# Mutating a minibinder against a TonB C-terminal domain

Target, a Burkholderiaceae TonB C-terminal domain-containing protein: MLATKTISFNELKQLDCQIPQPVYPRKSKRLDQEGVVVLKVTIGANGHVVAAAVSKSSGFPLLDAAAVDALRVGQCHPYVDGGLPRQVQALQAIAFRLND

Starting minibinder, 72 residues: SEEERKRELRETIKRVGKRLFGSPGPKAFDEEWLRSLSLEELEQLAGQLSQMEYLAKNDPEAFRRQFPNVIQ

Predicted structure:
């Protein structure tokens, strides 16, 4: 019934989402591929992530896929608007960096 | 104005993103993509990056707990 709401960062923090750490692909490490992918994450009314789509590619498909795979299984507290749980969306940046 | 606020947010995102992630890979937060974002999306992303920067500088353990999505 209600349209999907883009929530603020403070609202996203309050959902206390549990997202597994993305797996840095072995091939990407071997090729020194690094980057930032930004995903649009849709959190269903029950708090489960129902969609994760690339909004800004890292430039490397393996990194993008690793980020999508991690976010797709995320779980959050439901966002409640006026006593009713509601589907929401937010952007999530995921960085793949090779450091010492 | 809304357009002025969007411009300010785009500059903030570029500045903070560069400090957090440097320039690994092709481009981080390029202007063309940032112009495609709504005001609400820009505000959300700027808040996210600013909190990341604050924690990375002042409380690295809290950073790792709250932003496990920065991968090494």
């Amino acid at each position: 019934m209600l349209a999907t709401k883009t929530i603020s960062f403070n609202e996203l923090k309050q959902l206390d989402c549990q997202i597994p750490q993305p797996v840095y692909p072995r091939k990407s490490k071997r090729l020194d591929q690094e980057g930032v992918v930004v995903l649009k994450v849709t959190i269903g009314a029950n708090g489960h992530v129902v969609a994760a789509a690339v909004s800004k590619s890292s430039g490397f498909p393996l990194l993008d896929a690793a980020a999508v795979d991690a976010l797709r299984v995320g779980q959050c507290h439901p966002y409640v608007d006026g006593g009713l749980p509601r589907q929401v969306q937010a952007l999530q940046a995921i960085a793949f960096r090779l450091n010492d | 104005s809304e357009e002025e606020r969007k411009r300010e947010l785009r500059e903030t995102i570029k500045r903070v993103g560069k400090r957090l992630f440097g320039s690994p890979g092709p481009k981080a937060f390029d202007e063309e993509w940032l112009r495609s974002l709504s005001l609400e999306e820009l505000e959300q992303l700027a808040g996210q990056l600013s909190q990341m920067e604050y924690l990375a500088k002042n409380d690295p353990e809290a950073f790792r707990r709250q932003f496990p999505n920065v991968i090494q």

The site lay mainly along the target's strands. Binder Phe21, Trp33 and Leu37 covered target Val36, Val38 and Leu91, respectively. The binder's fourth helix crossed target Phe9, and its tail paired with the backbone of target Ala95 and Arg97. All structures and binding outcomes here were computed, with no affinity measurements behind them.

## p.Trp33Tyr and p.Gln72Asn

The mutant combining p.Trp33Tyr and p.Gln72Asn was superior by the score and became the working design. In binder helix 3, the smaller ring still met target Val38, Ser55 and Lys56, keeping the hydrogen bond to the Ser55 side chain but losing the one to its backbone. The shortened terminal residue only grazed target Asn99. These contacts did not explain the gain.

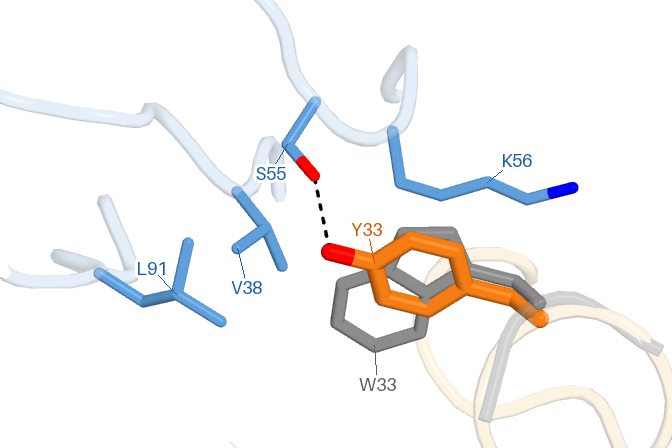
Binder p.Trp33Tyr, with the old side chain gray, the new one orange, and target Val38, Ser55, Lys56 and Leu91 blue. These views use one predicted model apiece and draw its polar contacts as dashes; the discussion ignores those that don't recur across predictions.

## p.Glu40His

With p.Glu40His, predicted binding was essentially unchanged, and the mutation was dropped. Both side chains at this helix 4 position merely brushed target Thr6, suggesting that the negative charge contributed little.

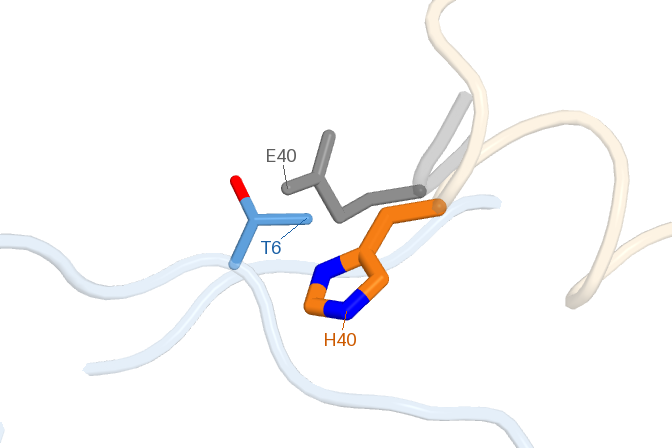
Binder p.Glu40His beside target Thr6.

## p.Phe21Tyr, p.Glu40Ser, p.Glu41Phe and p.Gln44Asp

Together, p.Phe21Tyr, p.Glu40Ser, p.Glu41Phe and p.Gln44Asp were predicted to diminish binding sharply. Previously, binder Phe21 had rested against target Val36, Ala95 and Arg97, while binder Glu41 and Gln44 met target Leu91 and Phe9. The mutant could not be placed reliably. Burying a new hydroxyl or charge may have been costly, but no single cause was isolated.

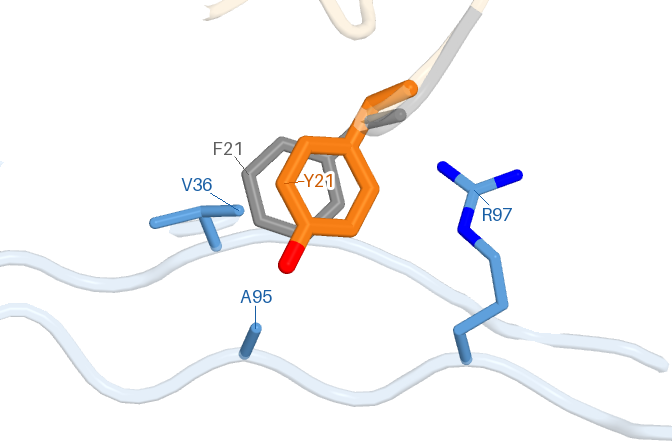
Binder p.Phe21Tyr, overlaid on the earlier pose, with target Val36, Ala95 and Arg97.

## p.Glu40Arg, p.Glu41Asn, p.Leu45Tyr and p.Asn72His

The set p.Glu40Arg, p.Glu41Asn, p.Leu45Tyr and p.Asn72His was far inferior by the score. Binder Leu45 had touched target Val38 and, along with binder Glu41, target Leu91, whereas the other two positions were peripheral. Disturbing that hydrophobic patch was a plausible cause, though the mutant gave no dependable bound arrangement to inspect.

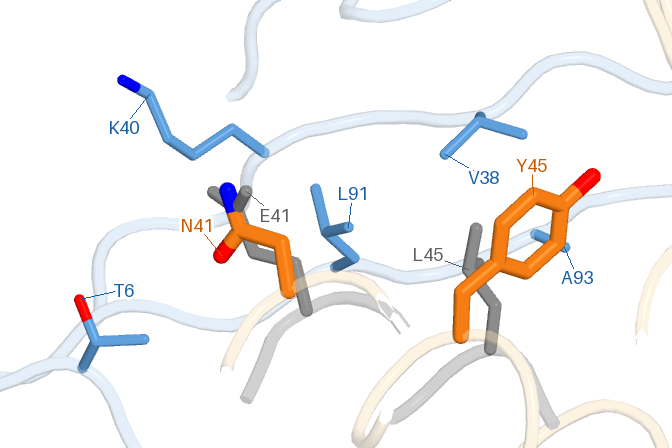
Binder p.Leu45Tyr and p.Glu41Asn with target Val38, Lys40, Leu91 and Ala93.

## p.Pro24Leu

On its own, p.Pro24Leu was predicted to boost binding, and it entered the working design. Proline in binder helix 2 had made no lasting target contact, but leucine reached target Glu34, Gly35 and Arg97. Its longer side chain probably covered the nonpolar parts of these residues, and removing proline may also have relaxed the helix.

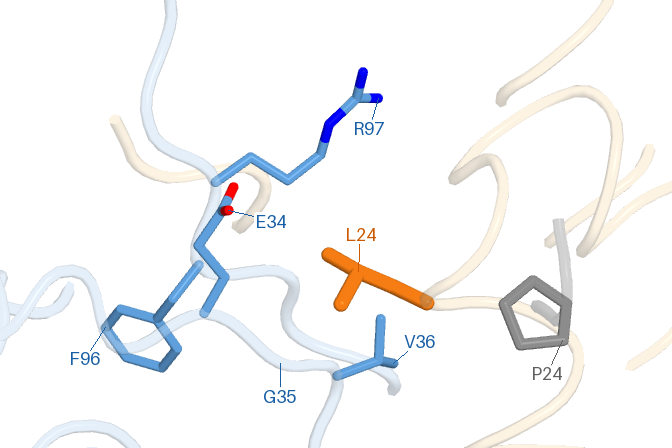
Binder p.Pro24Leu near target Glu34, Gly35 and Arg97, with the old binder overlaid on the new pose.

## p.Leu24Asp and p.Lys27Asp

Introducing p.Leu24Asp and p.Lys27Asp gave a mutant inferior by the score. Binder Asp24 lost leucine's contacts, while position 27 stayed at the fringe of target Lys56. A short carboxylate would be a poor substitute for nonpolar surface, particularly near acidic target Glu34, although the two mutations were not separated.

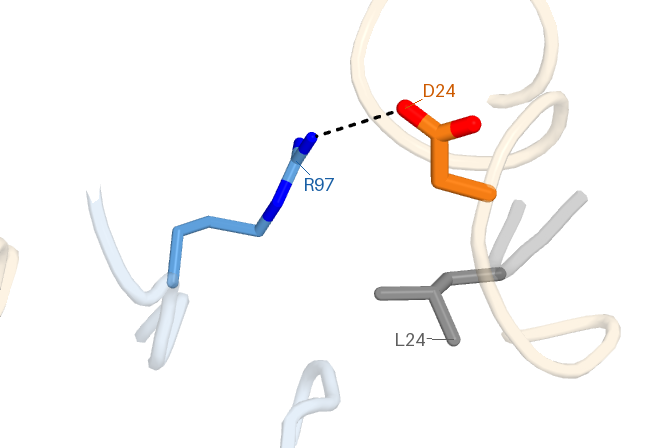
Binder p.Leu24Asp and target Arg97, with the old binder superposed on the new pose.

## p.Glu40Trp and p.Pro68Ala

The pair p.Glu40Trp and p.Pro68Ala was predicted to diminish binding. Where glutamate had met only target Thr6, tryptophan also covered Ile7 and Ser8 and hydrogen-bonded to the Thr6 backbone. Binder position 68 remained marginal near target Gln21. The added contacts did not account for the decline; losing proline's rigidity may have loosened the tail.

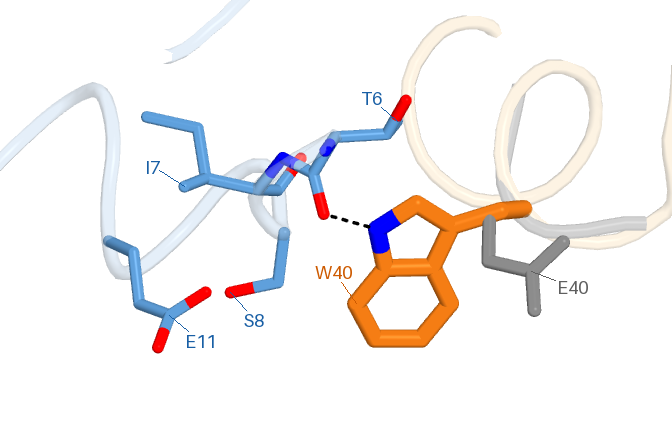
Binder p.Glu40Trp with target Thr6, Ile7, Ser8 and Glu11.

## p.Glu40Lys, p.Leu45Phe, p.Gln51Arg and p.Val70Thr

Combined, p.Glu40Lys, p.Leu45Phe, p.Gln51Arg and p.Val70Thr were about level with the working design by the score and were not kept. Binder Phe45 gained target Val38, Leu91 and Ala93, and binder Thr70 added hydrogen bonds to the target Ala95 backbone. Binder Lys40 still met target Thr6. However, binder Arg51 brought positive charge close to target Lys13, so gains and repulsion may have cancelled.

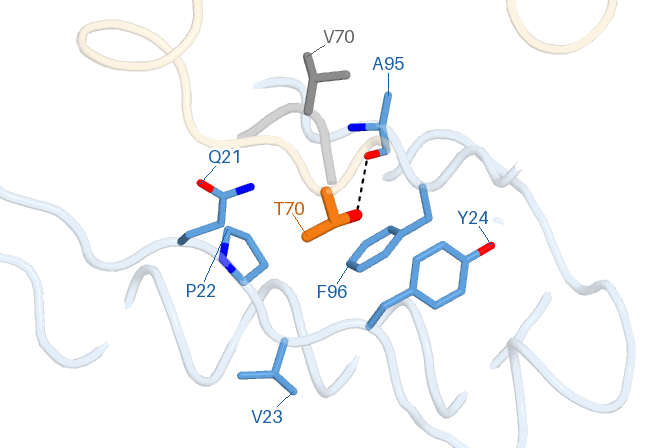
Binder p.Val70Thr near target Pro22, Ala95 and Phe96, with the old binder overlaid on the new pose.

## p.Leu24His, p.Phe29Ile, p.Glu41Ser and p.Gln44Trp

The mutant carrying p.Leu24His, p.Phe29Ile, p.Glu41Ser and p.Gln44Trp was greatly inferior by the score. Binder His24 hydrogen-bonded to target Glu34 but released Arg97, and binder Ile29 touched target Val38. Binder Ser41 lost glutamate's salt bridge to target Lys40. Binder Trp44 reached target Leu12 and exchanged a hydrogen bond to the target Leu91 backbone for one to Ile7. The lost polar anchors may have outweighed the new contacts.

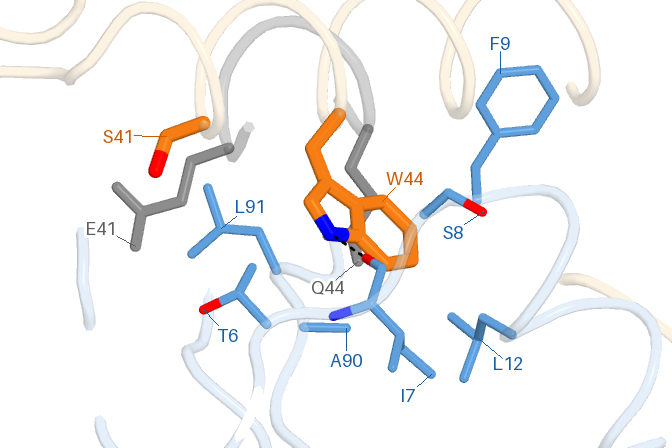
Binder p.Gln44Trp and p.Glu41Ser with target Ile7, Phe9, Leu12 and Leu91.

## p.Asn69Tyr

Predicted binding hardly moved with p.Asn69Tyr, so the working design stood. This tail residue kept its main-chain pairing with target Ala95 and gained target Ile19 and Gln92, but gave up a hydrogen bond to the target Ala93 backbone. The trade appeared roughly even.

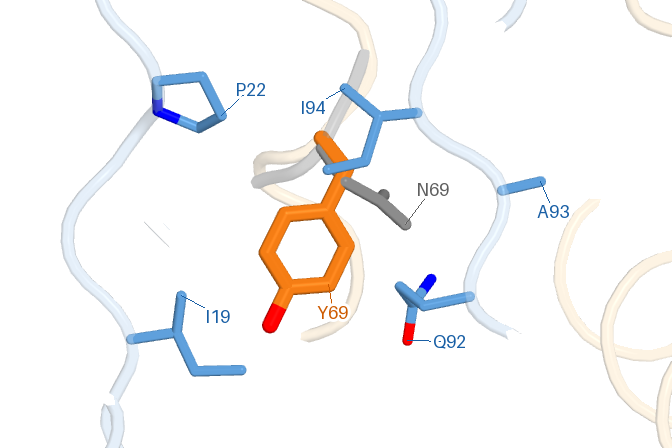
Binder p.Asn69Tyr among target Ile19, Gln92, Ala93 and Ile94.

## p.Asp30His

The mutation p.Asp30His was about neutral by the score and was set aside. It removed a binder loop's salt bridge to target Lys56. Either that bridge was worth little, or new contacts from binder Pro68 to target Pro22, Gln92 and Ile94 compensated.

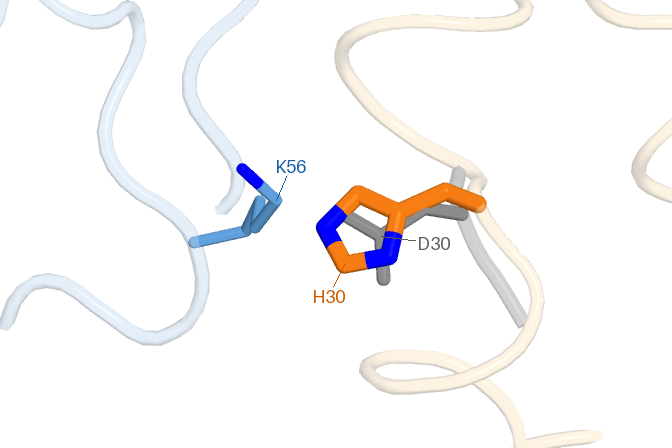
Binder p.Asp30His and target Lys56.

## p.Leu24Asn and p.Glu41Arg

Pairing p.Leu24Asn with p.Glu41Arg was predicted to diminish binding severely. No trustworthy complex emerged. Judging from the working design, asparagine would have sacrificed leucine's packing near target Gly35, while arginine would have replaced attraction to target Lys40 with repulsion. Either could have contributed.

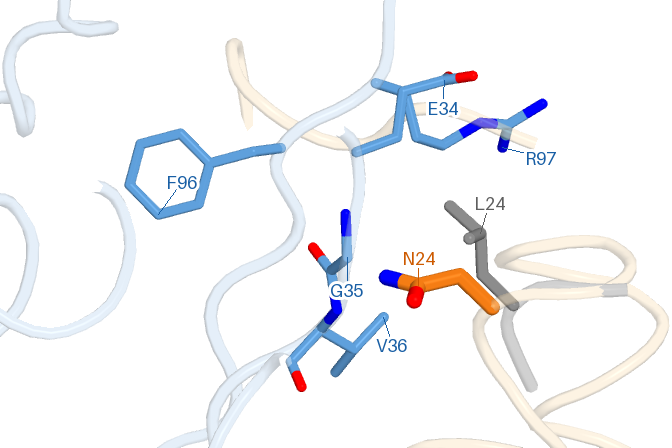
Binder p.Leu24Asn, placed on the earlier pose, with target Glu34, Gly35 and Arg97.

## p.Gln44Val and p.Gly47Met

The double mutant p.Gln44Val and p.Gly47Met roughly tied by the score and was not adopted. Valine retained only target Ser8, losing glutamine's wider contacts and its hydrogen bond to the target Leu91 backbone. One helical turn along, methionine settled against target Phe9, which glycine had scarcely reached, perhaps offsetting the loss.

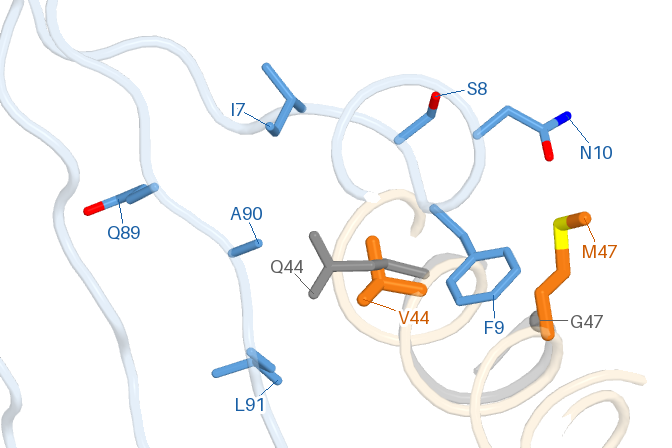
Binder p.Gln44Val and p.Gly47Met with target Ser8, Phe9, Ala90 and Leu91.

## p.Gly47Ala, p.Asn69Phe, p.Ile71Val and p.Asn72Gln

Jointly, p.Gly47Ala, p.Asn69Phe, p.Ile71Val and p.Asn72Gln were predicted to boost binding, and all were carried forward. Binder Ala47 met target Phe9. Binder Phe69 lost the hydrogen bond to target Ala93 but lay against target Ile19, Pro22, Gln92 and Ile94. Binder Val71 released target Gln21 while preserving its backbone pairing, and the restored Gln72 touched target Asn99. Greater nonpolar burial and alanine's preference for helices were plausible reasons, though no mutation could be credited alone.

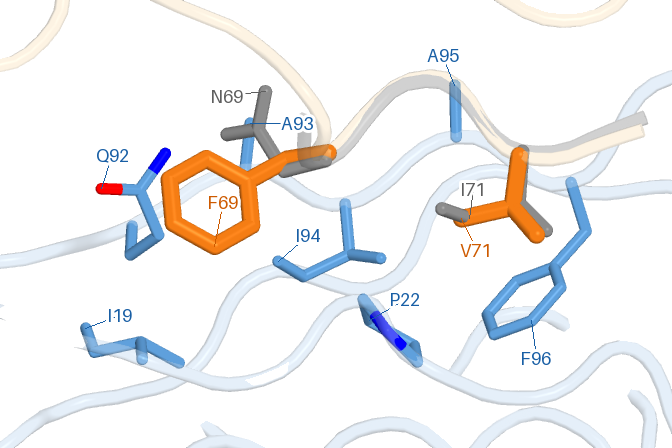
Binder p.Ile71Val and p.Asn69Phe with target Ile19, Pro22, Ile94 and Phe96.

## p.Asp30Asn

By the score, p.Asp30Asn made little difference, and aspartate stayed. The neutral amide lost the salt bridge and only skimmed target Lys56. As with histidine, this suggested a dispensable bridge, although binder Gln72 also gained a backbone hydrogen bond to target Lys29.

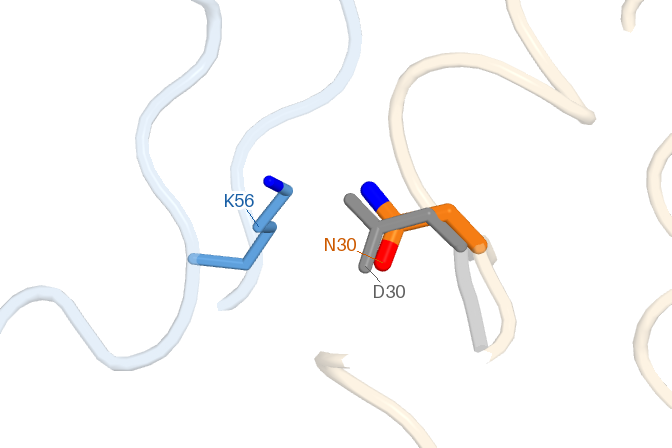
Binder p.Asp30Asn beside target Lys56.

## p.Leu20Ala, p.Phe21Leu, p.Tyr33Asn and p.Leu37Ile

With p.Leu20Ala, p.Phe21Leu, p.Tyr33Asn and p.Leu37Ile, the mutant was far inferior by the score. Binder position 20 lost its backbone hydrogen bond to target Arg97, and binder Leu21 largely withdrew from target Val36 and Ala95. Binder Asn33 kept only target Lys56, and binder Ile37 left target Leu91. Smaller or differently branched side chains probably left the hydrophobic strand face poorly covered.

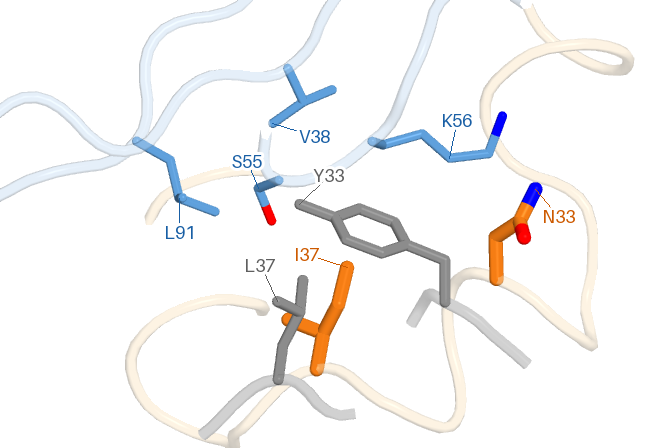
Binder p.Tyr33Asn and p.Leu37Ile with target Val38, Ser55, Lys56 and Leu91.

## The final design

The best design carried p.Pro24Leu, p.Trp33Tyr, p.Gly47Ala, p.Asn69Phe and p.Ile71Val. It was far superior to the start by the score, with a confidently predicted interface.

Final sequence: SEEERKRELRETIKRVGKRLFGSLGPKAFDEEYLRSLSLEELEQLAAQLSQMEYLAKNDPEAFRRQFPFVVQ

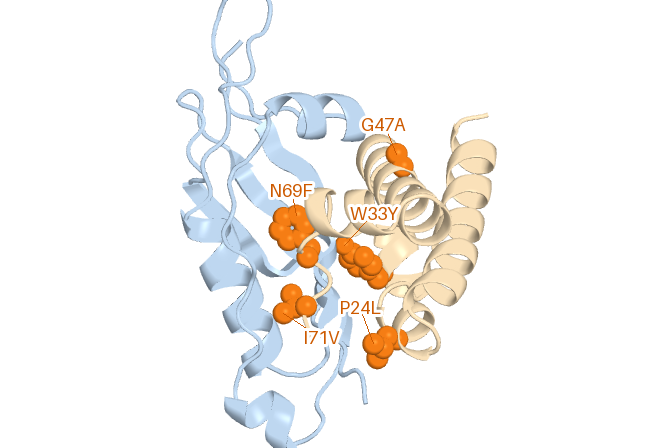
The final complex, with the target pale blue, the binder pale orange, and side chains differing from the start as orange spheres.

## What the target wants from a binder

The predictions favored nonpolar coverage of the target's strands. Binder Leu24, against target Glu34, Gly35 and Arg97, was the only gain isolated by a single mutation. Aromatic residues at binder positions 21 and 33 and leucine at 37 covered target Val36, Val38 and Leu91. Binder Ala47 against target Phe9 was favored in combination with hydrophobic Phe69 and Val71, whose backbones paired with target Ala95 and Arg97.

Among polar contacts, the predictions favored keeping binder Glu41 opposite target Lys40: every mutant replacing it fared far worse, although each had other mutations too. Binder Gln44 and Gln48 hydrogen-bonded to the target's strand backbone, but the former was replaceable in one combination and the latter went untested. Binder positions 30 and 40 tolerated some substitution.

The predictions argued against polar residues at binder position 24 and against shrinking the aromatic cover, both on evidence from combined mutations. Extra contacts from bulkier side chains did not by themselves ensure better predicted binding.